The binder covered a mostly helical surface of a chemoreceptor zinc-binding domain-containing protein from Lampropedia hyalina, where nonpolar side chains lay among polar and charged ones. All structures and outcomes here were computed, and none was checked by experiment.

Target sequence: MAGKAFFLQRMNEHIRYLNRINASLDNEGDFCGSSHTECKLGAWIYGEGSVLIEECGEEAKAIFEKLKVEHQAFHEISHKALEFSSAGDNKAAQLQNTAMHKLSNQLIQLLMKLEDATVHCEAGQ

Starting binder: VQEDGSSEDEEEEVLAALKRIFRQLVEFTEQGTPEKAQRVYQAAEQQANEILEKFAGDDDDDDA

Predicted starting complex, target first:
């Protein structure tokens, strides 16, 4: 259930995921990533969030749909970065990591917009 | 008239601090290398974790 800090907690979990990916790219960790449906944000997007957002108006629904697309793309790019790194292609891994950070910034902005767009609906109970 | 500091005022300050952290994270990393972004993201995570630990004690279900 989304509380006042719900989206901010999802943002923090998101940047933690990215920091773990970067640690693996630096050979300082063994994090292998996860599917876009298994993290807490993904579980919300494909579960309760898909129902709750229908009651929040067209602006919130549009932001939610874009968040869904960009979130999946972020997880996919994170896996590609790890694959290139494991193959010894550090330049390709760095290009994916740059794209990953850019998508991450977009995701954080979408979560902020979604928080603002859902302040008037019961997104969390 | 007395102004009583309430948990709502502290909660709003916590939420504002978290929002500032993430807005600054986006602004500081919009242009730059992955290495610069990595340091900014690490710092933001540490700051947000500290704030969220303090906030989580307000209204929790950890009474398990």
């Amino acid at each position: 259930m989304a509380g006042k800090a719900f989206f901010l907690q999802r943002m923090n979990e998101h940047i933690r995921y990215l920091n773990r990916i970067n640690a693996s790219l630096d050979n300082e960790g063994d994090f292998c990533g996860s599917s876009h449906t298994e993290c807490k944000l993904g579980a919300w997007i494909y579960g309760e969030g898909s129902v709750l957002i229908e009651e929040c108006g067209e602006e919130a629904k549009a932001i939610f749909e874009k968040l869904k697309v960009e979130h999946q793309a972020f997880h996919e790019i994170s896996h590609k970065a790890l694959e290139f790194s494991s193959a010894g292609d550090n330049k390709a891994a760095q290009l994916q990591n740059t794209a990953m950070h850019k998508l991450s910034n977009q995701l954080i902005q979408l979560l902020m917009k979604l928080e603002d767009a859902t302040v008037h609906c019961e997104a969390g109970q | 008239v007395q102004e009583d500091g309430s948990s709502e005022d502290e909660e709003e300050e916590v939420l504002a601090a978290l929002k500032r952290i993430f807005r600054q994270l986006v602004e500081f990393t919009e242009q730059g290398t992955p290495e610069k972004a990595q340091r900014v993201y690490q710092a933001a995570e540490q700051q947000a974790n500290e704030i969220l630990e303090k906030f989580a004690g307000d209204d929790d279900d950890d009474d398990a």

The 64-residue binder met the target with two helices, followed by an acidic tail. Each variant made replacements in the best design so far and was compared with it.

## Variant 1: Gln38Lys/Tyr41Ala

In the binder's second helix, Gln38 touched target Asn22 and hydrogen-bonded to Asp26, while Tyr41 contacted target Ile15, Leu18, Asn19, His101, Ser104, Asn105 and Ile108. With both replaced, predicted binding roughly matched the start, which was retained. Lys38 formed a salt bridge with target Asp26, and Ala41 kept only a backbone hydrogen bond to Asn19. Either the ring mattered little or the bridge offset its loss.

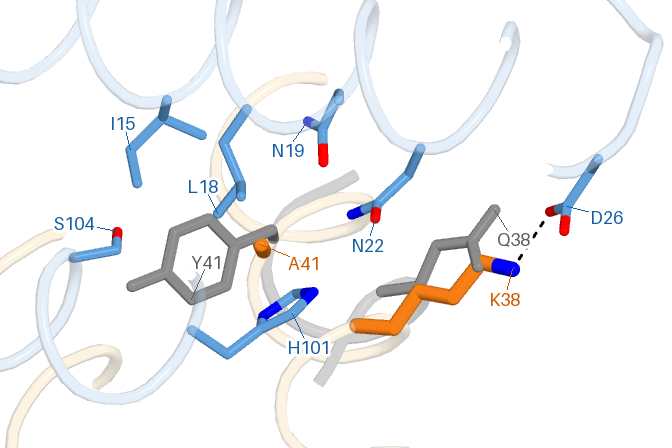
Tyr41Ala and Gln38Lys, old side chains gray and new ones orange, with target Ile15, Leu18, Asn22, Asp26 and His101 in blue. Here and below, any dashes link polar atoms that lie close in one sampled model; the text goes by what most predictions agree on, which may be fewer bonds.

## Variant 2: Lys19Tyr/Thr29Leu

In the binder's first helix, Lys19 rested on target Leu8 and Thr29 hydrogen-bonded to Asn105. Per the model, this pair probably lowered affinity greatly, and it was dropped. The binder could not be placed reliably, so contacts offered no explanation.

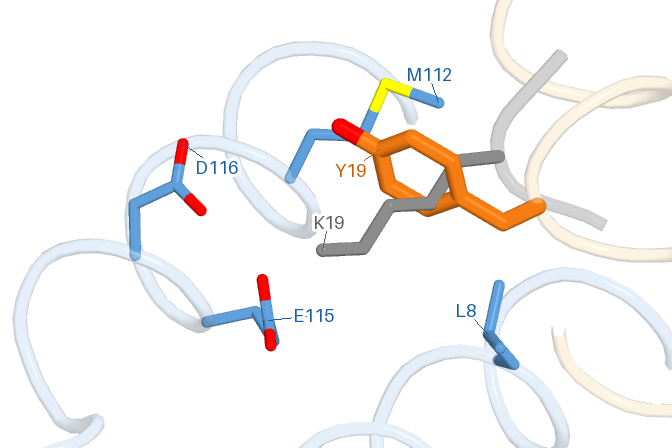
Lys19Tyr with target Leu8, Met112 and Glu115.

## Variant 3: Tyr41Gln/Gln42His

Binder Tyr41 spanned both target helices, whereas Gln42 only grazed target Asn19. The predicted change in binding was negligible, and the start remained best. Gln41 still touched target Ile15 and Leu18 and hydrogen-bonded to His101, while His42 stayed peripheral. An aromatic ring at 41 appeared dispensable.

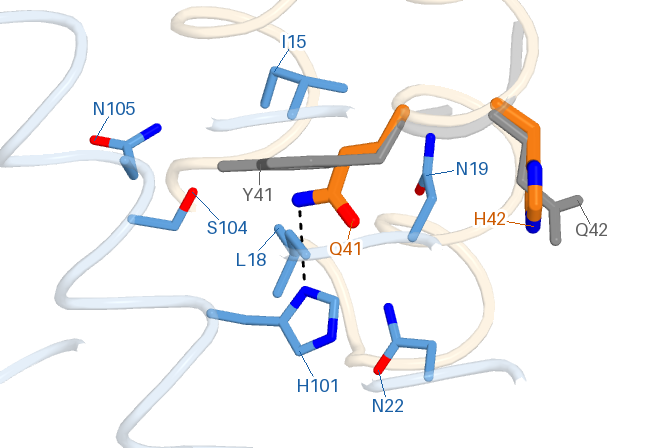
Tyr41Gln/Gln42His with target Ile15, Leu18, Asn19 and His101.

## Variant 4: Thr29His/Pro34His

Binder Thr29 hydrogen-bonded to target Asn105, and Pro34, early in the second helix, lay against Thr98. The start was predicted to bind better than this variant and was kept. His29 touched target His101, Lys102 and Asn105, trading the Asn105 hydrogen bond for one to the His101 backbone; His34 stayed on Thr98. Binder Tyr41 lost its bond to target Ser104, so the bulkier rings may have disturbed the fit.

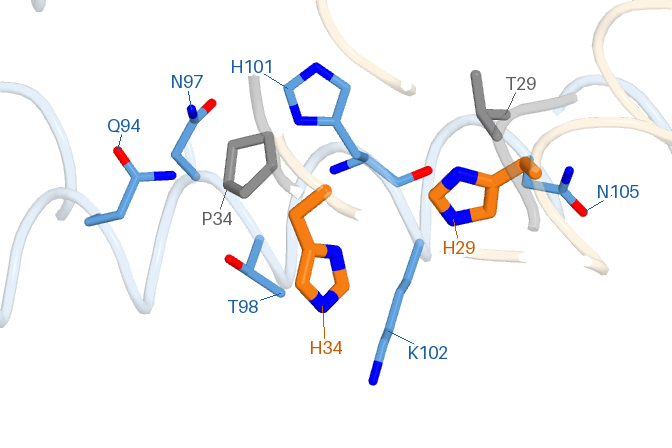
Thr29His/Pro34His with target Thr98, His101, Lys102 and Asn105.

## Variant 5: Leu15Met/Glu45Asp

Binder Leu15 covered target Lys4 and Ala5; Glu45 touched Ile15, formed a salt bridge with Arg16 and hydrogen-bonded to Asn19. The model suggested lower affinity, and the pair was discarded. Met15 touched target Lys4 and Leu8, and Asp45 kept all of glutamate's partners, leaving the decline unexplained.

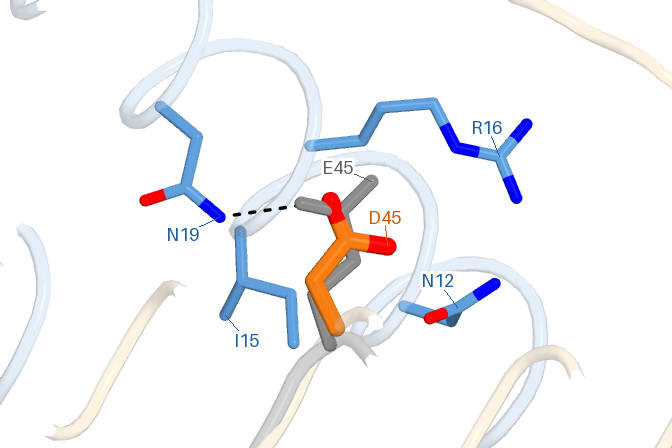
Glu45Asp with target Ile15, Arg16 and Asn19.

## Variant 6: Phe22Thr/Ala48Val

Binder Phe22, in the first helix, nestled among target Leu8, Met11, Asn12 and Ile15; Ala48, in the second, brushed Asn12. The computed result was a large decrease in binding, so the start stayed. No dependable complex emerged. Small, polar threonine plausibly left a nonpolar patch uncovered, though Val48 may have contributed.

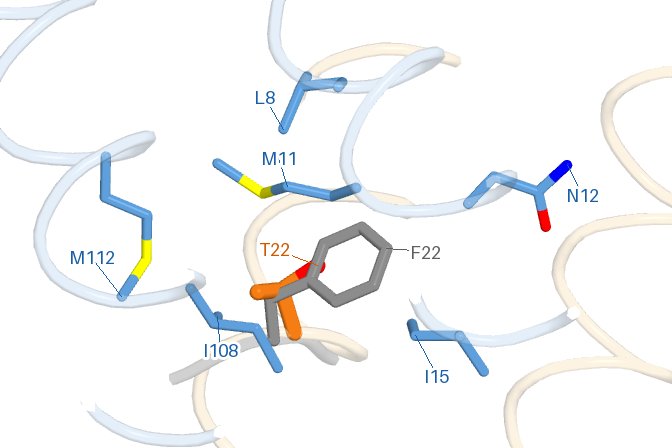
Phe22Thr with target Leu8, Met11, Asn12 and Ile15.

## Variant 7: Glu11Gln/Ala37Val

Binder Glu11, in the first helix, formed a salt bridge with target Lys4, and Ala37, in the second, touched His101. This variant was predicted to outperform the start and became the best design so far. Gln11 had no lasting contact, while Val37 stayed on target His101. Valine's extra carbons may have fitted the ring better, but neither replacement was tested alone.

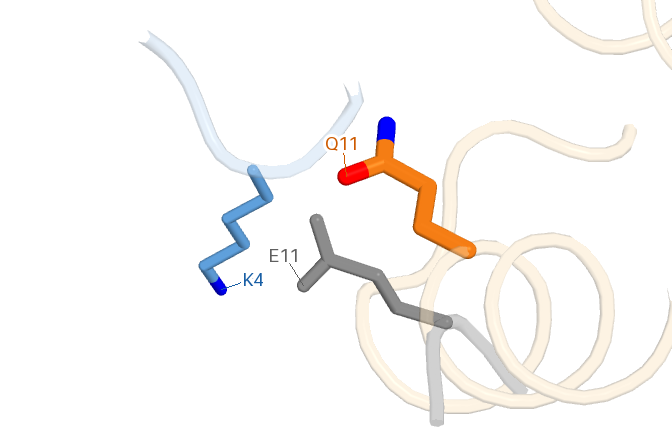
Glu11Gln with target Lys4.

## Variant 8: Phe22Ile/Val26Ala

Binder Phe22 covered the patch around target Leu8 and Met11. One turn along, Val26 lay on target Ile108 and Gln109, with a backbone hydrogen bond to Asn105. Modelled affinity fell sharply, and variant 7 stood. The binder's position was uncertain; shrinking both residues probably removed too much nonpolar contact.

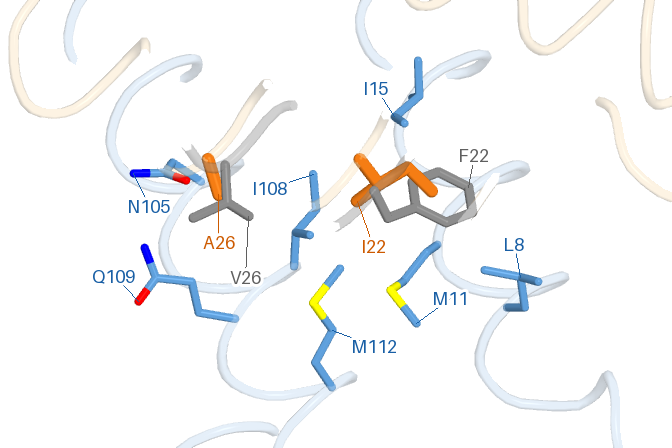
Phe22Ile/Val26Ala with target Leu8, Met11, Ile108 and Gln109.

## Variant 9: Lys19Phe/Gln38Ser

Binder Lys19 leaned on target Leu8, and Gln38 on Asn22. The predicted effect on binding was a decrease, and neither replacement was kept. Phe19 reached target Leu8 and Met112, and Ser38 hydrogen-bonded to Asn22. Losing a positive charge near target Glu115 may have outweighed these contacts.

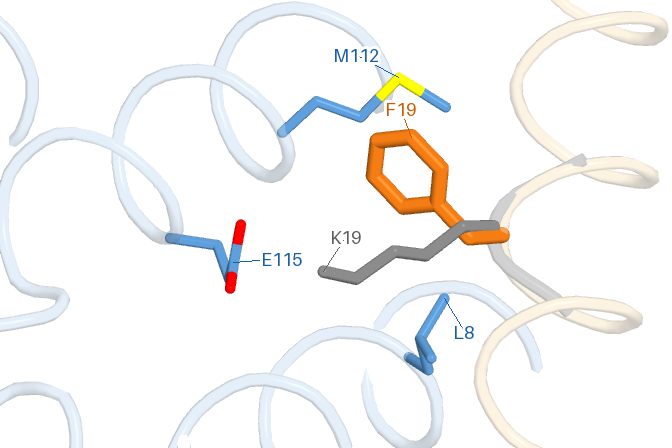
Lys19Phe with target Leu8, Met112 and Glu115.

## Variant 10: Gln38Lys/Ala56Phe

Binder Gln38 touched target Asn22, while Ala56, late in the second helix, had no regular partner. The pair was predicted to bind better than variant 7 and was carried forward. Lys38 kept target Asn22 and added a salt bridge with Asp26, and Phe56 reached Ala5. Both plausibly helped, although Lys38 had brought no net gain alongside Tyr41Ala.

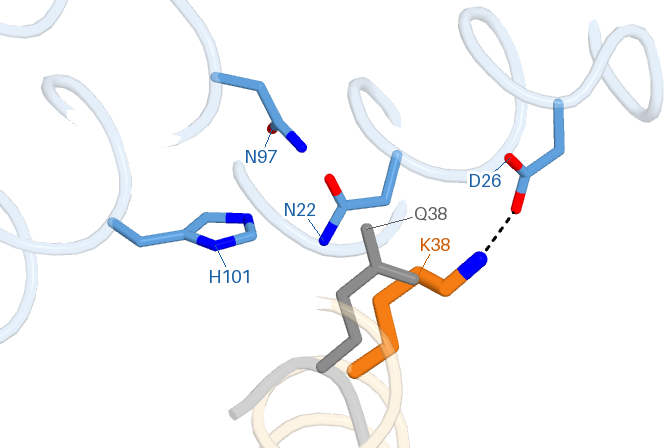
Gln38Lys with target Asn22 and Asp26.

## Variant 11: Val26Tyr/Asp62Glu

Binder Val26 sat against target Ile108 and Gln109, and Asp62, in the tail, grazed Arg16. Per the model, affinity probably dropped steeply, so variant 10 was retained. Tyr26 added contact with target Met112, Glu62 skimmed Arg20, and binder Lys19 gained a salt bridge with target Glu115. However, binder Asp60 approached the like-charged target Glu13. That repulsion, or crowding by tyrosine, could have been responsible.

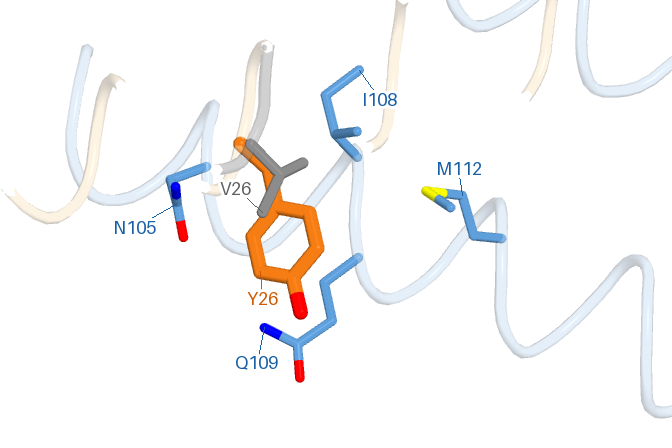
Val26Tyr with target Asn105, Ile108, Gln109 and Met112.

## Variant 12: Glu30Asp/Asp61Asn

Binder Glu30, in the first helix, hardly reached target Asn105, and Asp61, in the tail, had no consistent contact. Computed binding was essentially unchanged, and variant 10 stayed. Asp30 remained marginal, while Asn61 gained a backbone hydrogen bond to target Arg16. Both positions seemed to contribute little.

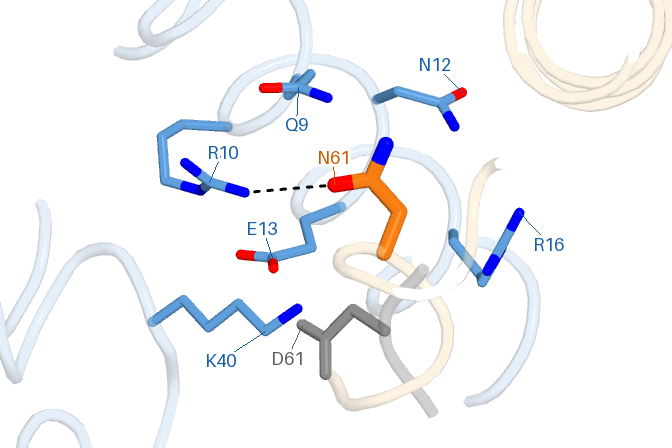
Asp61Asn with target Glu13, Arg16 and Lys40.

## Variant 13: Lys19Arg/Asn49Ser

Binder Lys19 touched target Leu8, and Asn49, in the second helix, hydrogen-bonded to Asn12. This variant was predicted to surpass variant 10 and replaced it. Arg19 kept target Leu8 and formed a salt bridge with Glu115, while Ser49 hydrogen-bonded to both Asn12 and Arg16. Arginine's longer reach and serine's added bond were both plausible causes.

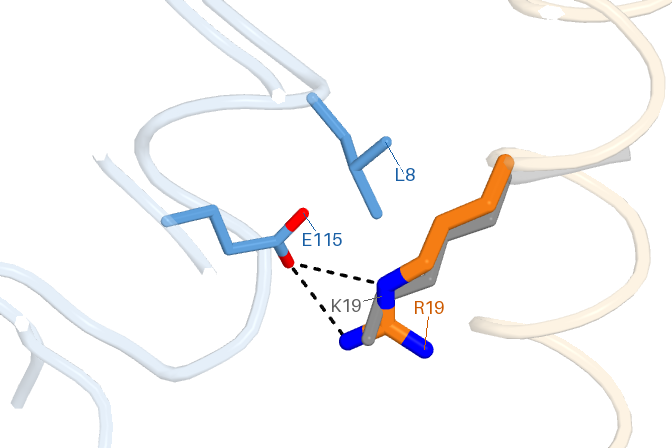
Lys19Arg with target Leu8 and Glu115.

## Variant 14: Phe22Arg/Leu52Val

Binder Phe22 contacted target Leu8, Met11 and Asn12, and Leu52, in the second helix, covered Gln9 and Asn12. The model indicated much lower affinity, and the pair was rejected. Arg22 touched target Met11 and Ile108, Val52 scarcely reached Asn12, and binder Ser49 lost both hydrogen bonds. A charge in the nonpolar patch and a shorter residue at 52 probably loosened the interface.

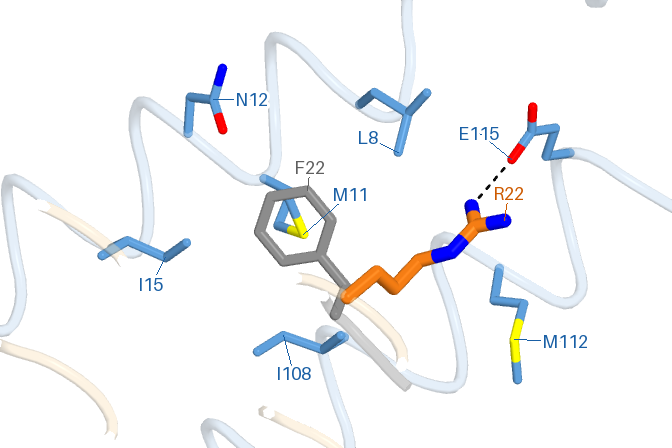
Phe22Arg with target Leu8, Met11, Asn12 and Ile108.

## Variant 15: Leu15Ala/Tyr41Asn

Binder Leu15 lay over target Lys4, Ala5 and Leu8; Tyr41 touched Ile15 and Leu18 and hydrogen-bonded to Ser104 and Asn19. The predicted change in binding was negligible, leaving variant 13 in place. Ala15 just brushed target Leu8, and Asn41 kept only the backbone bond to Asn19. Despite their contacts, neither large side chain appeared essential.

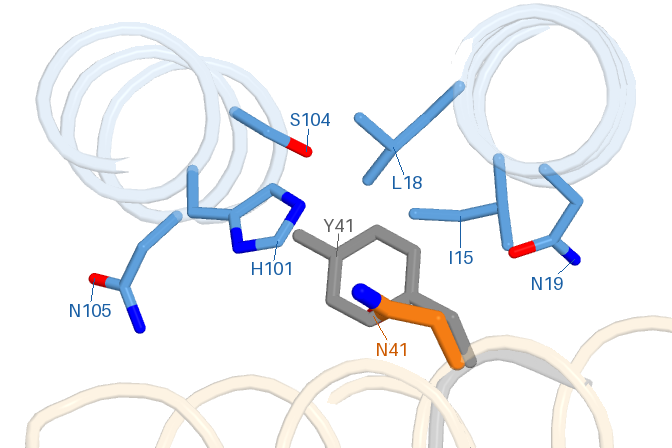
Tyr41Asn with target Ile15, Leu18, Asn19 and Ser104.

## Variant 16: Phe22Leu/Asp61Glu

Binder Phe22 rested on target Leu8, Met11 and Asn12, and Asp61 now touched Glu13. Variant 13 was predicted to remain the better binder and was kept. Leu22 contacted target Met11 and Met112, Glu61 had no stable partner, and binder Asp59 lost its salt bridge with target Arg10. Leucine may have covered the patch less fully than phenylalanine, though the tail changed too.

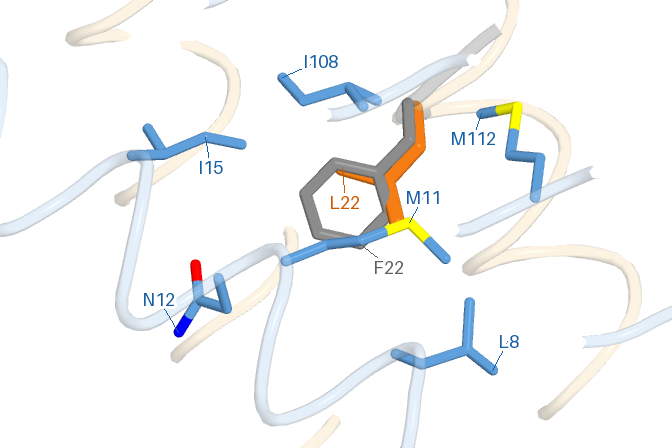
Phe22Leu with target Leu8, Met11, Asn12 and Met112.

## Variant 17: Leu15Gln/Val37Gly

Binder Leu15 covered target Lys4, Ala5 and Leu8, and Val37 lay on His101. Per the model, the pair probably lowered affinity, and it was set aside. Gln15 kept target Lys4 and Leu8, Gly37 nearly lost His101, and binder Arg19 left target Leu8. Since alanine had been tolerated at 15, glycine, which packs poorly and destabilizes helices, seemed the likelier cause.

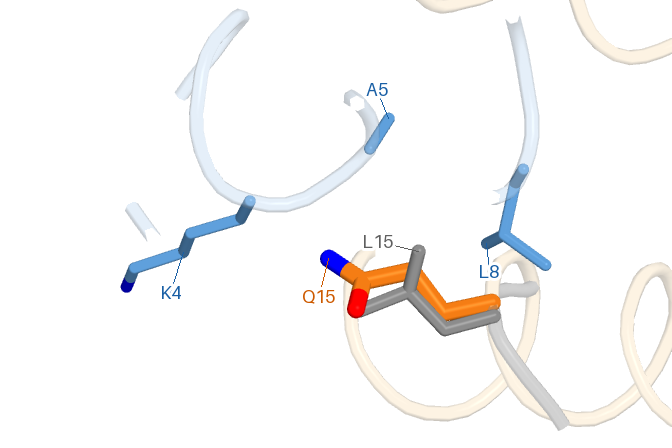
Leu15Gln with target Lys4, Ala5 and Leu8.

## Variant 18: Leu52Ile/Asp62Glu

Binder Leu52 touched target Gln9 and Asn12, and Asp62 grazed Arg16. Computed binding stayed about level, so variant 13 was retained. Ile52, the same size as leucine, kept both partners; Glu62 had none, and binder Asp59 lost its bridge to target Arg10. This tolerance of Asp62Glu pointed to Val26Tyr as the likelier problem in variant 11.

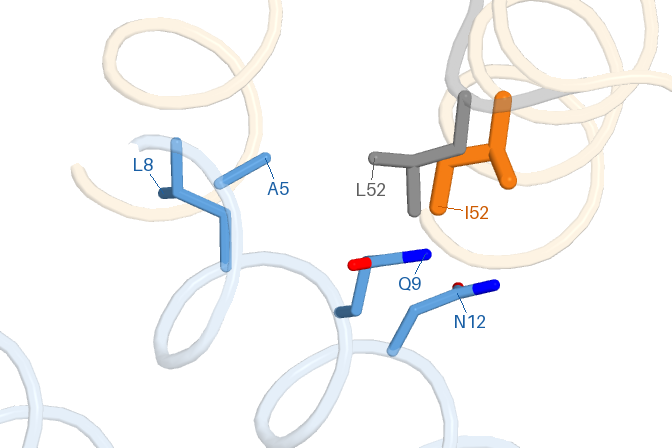
Leu52Ile with target Gln9 and Asn12.

## What the predictions favored

Variant 13 was the best overall, with a confidently modelled interface and far better predicted binding than the start. It carried Glu11Gln/Lys19Arg/Ala37Val/Gln38Lys/Asn49Ser/Ala56Phe.

Final binder: VQEDGSSEDEQEEVLAALRRIFRQLVEFTEQGTPEKVKRVYQAAEQQASEILEKFFGDDDDDDA

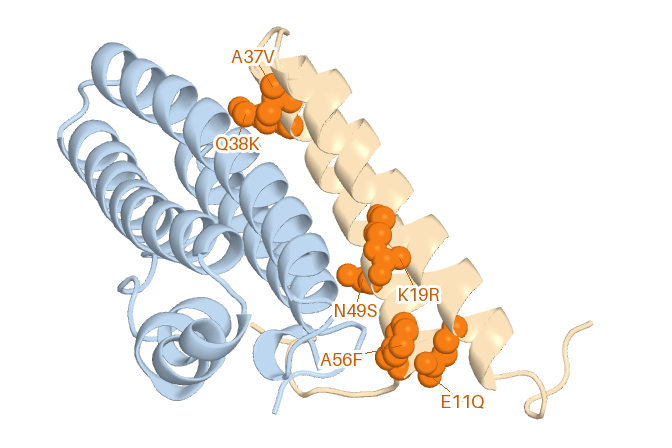
The final complex, with the target pale blue, the binder pale orange and side chains that differ from the start as orange spheres.

Because replacements came in pairs, preferences at single positions were inferences. The predictions favored a nonpolar center, with binder Phe22 on target Leu8 and Met11, and binder Val26 on target Ile108 and Gln109. Every variant altering either fared worse. They also favored valine at binder 37 against target His101, leucine or isoleucine at 52 against Gln9 and Asn12, and possibly phenylalanine at 56 against Ala5.

Around that center, the predictions favored complementary charges: binder Arg19, Lys38 and Glu45 facing target Glu115, Asp26 and Arg16, respectively. Small hydroxyl residues suited the target's asparagines, with binder Thr29 at Asn105 and Ser49 at Asn12. Binder positions 15 and 41 accepted smaller side chains, and the tail's contacts seemed expendable.

The predictions argued against smaller or charged residues at binder 22, alanine or tyrosine at 26, aromatic rings at 19, bulkier residues at 29 and glycine at 37.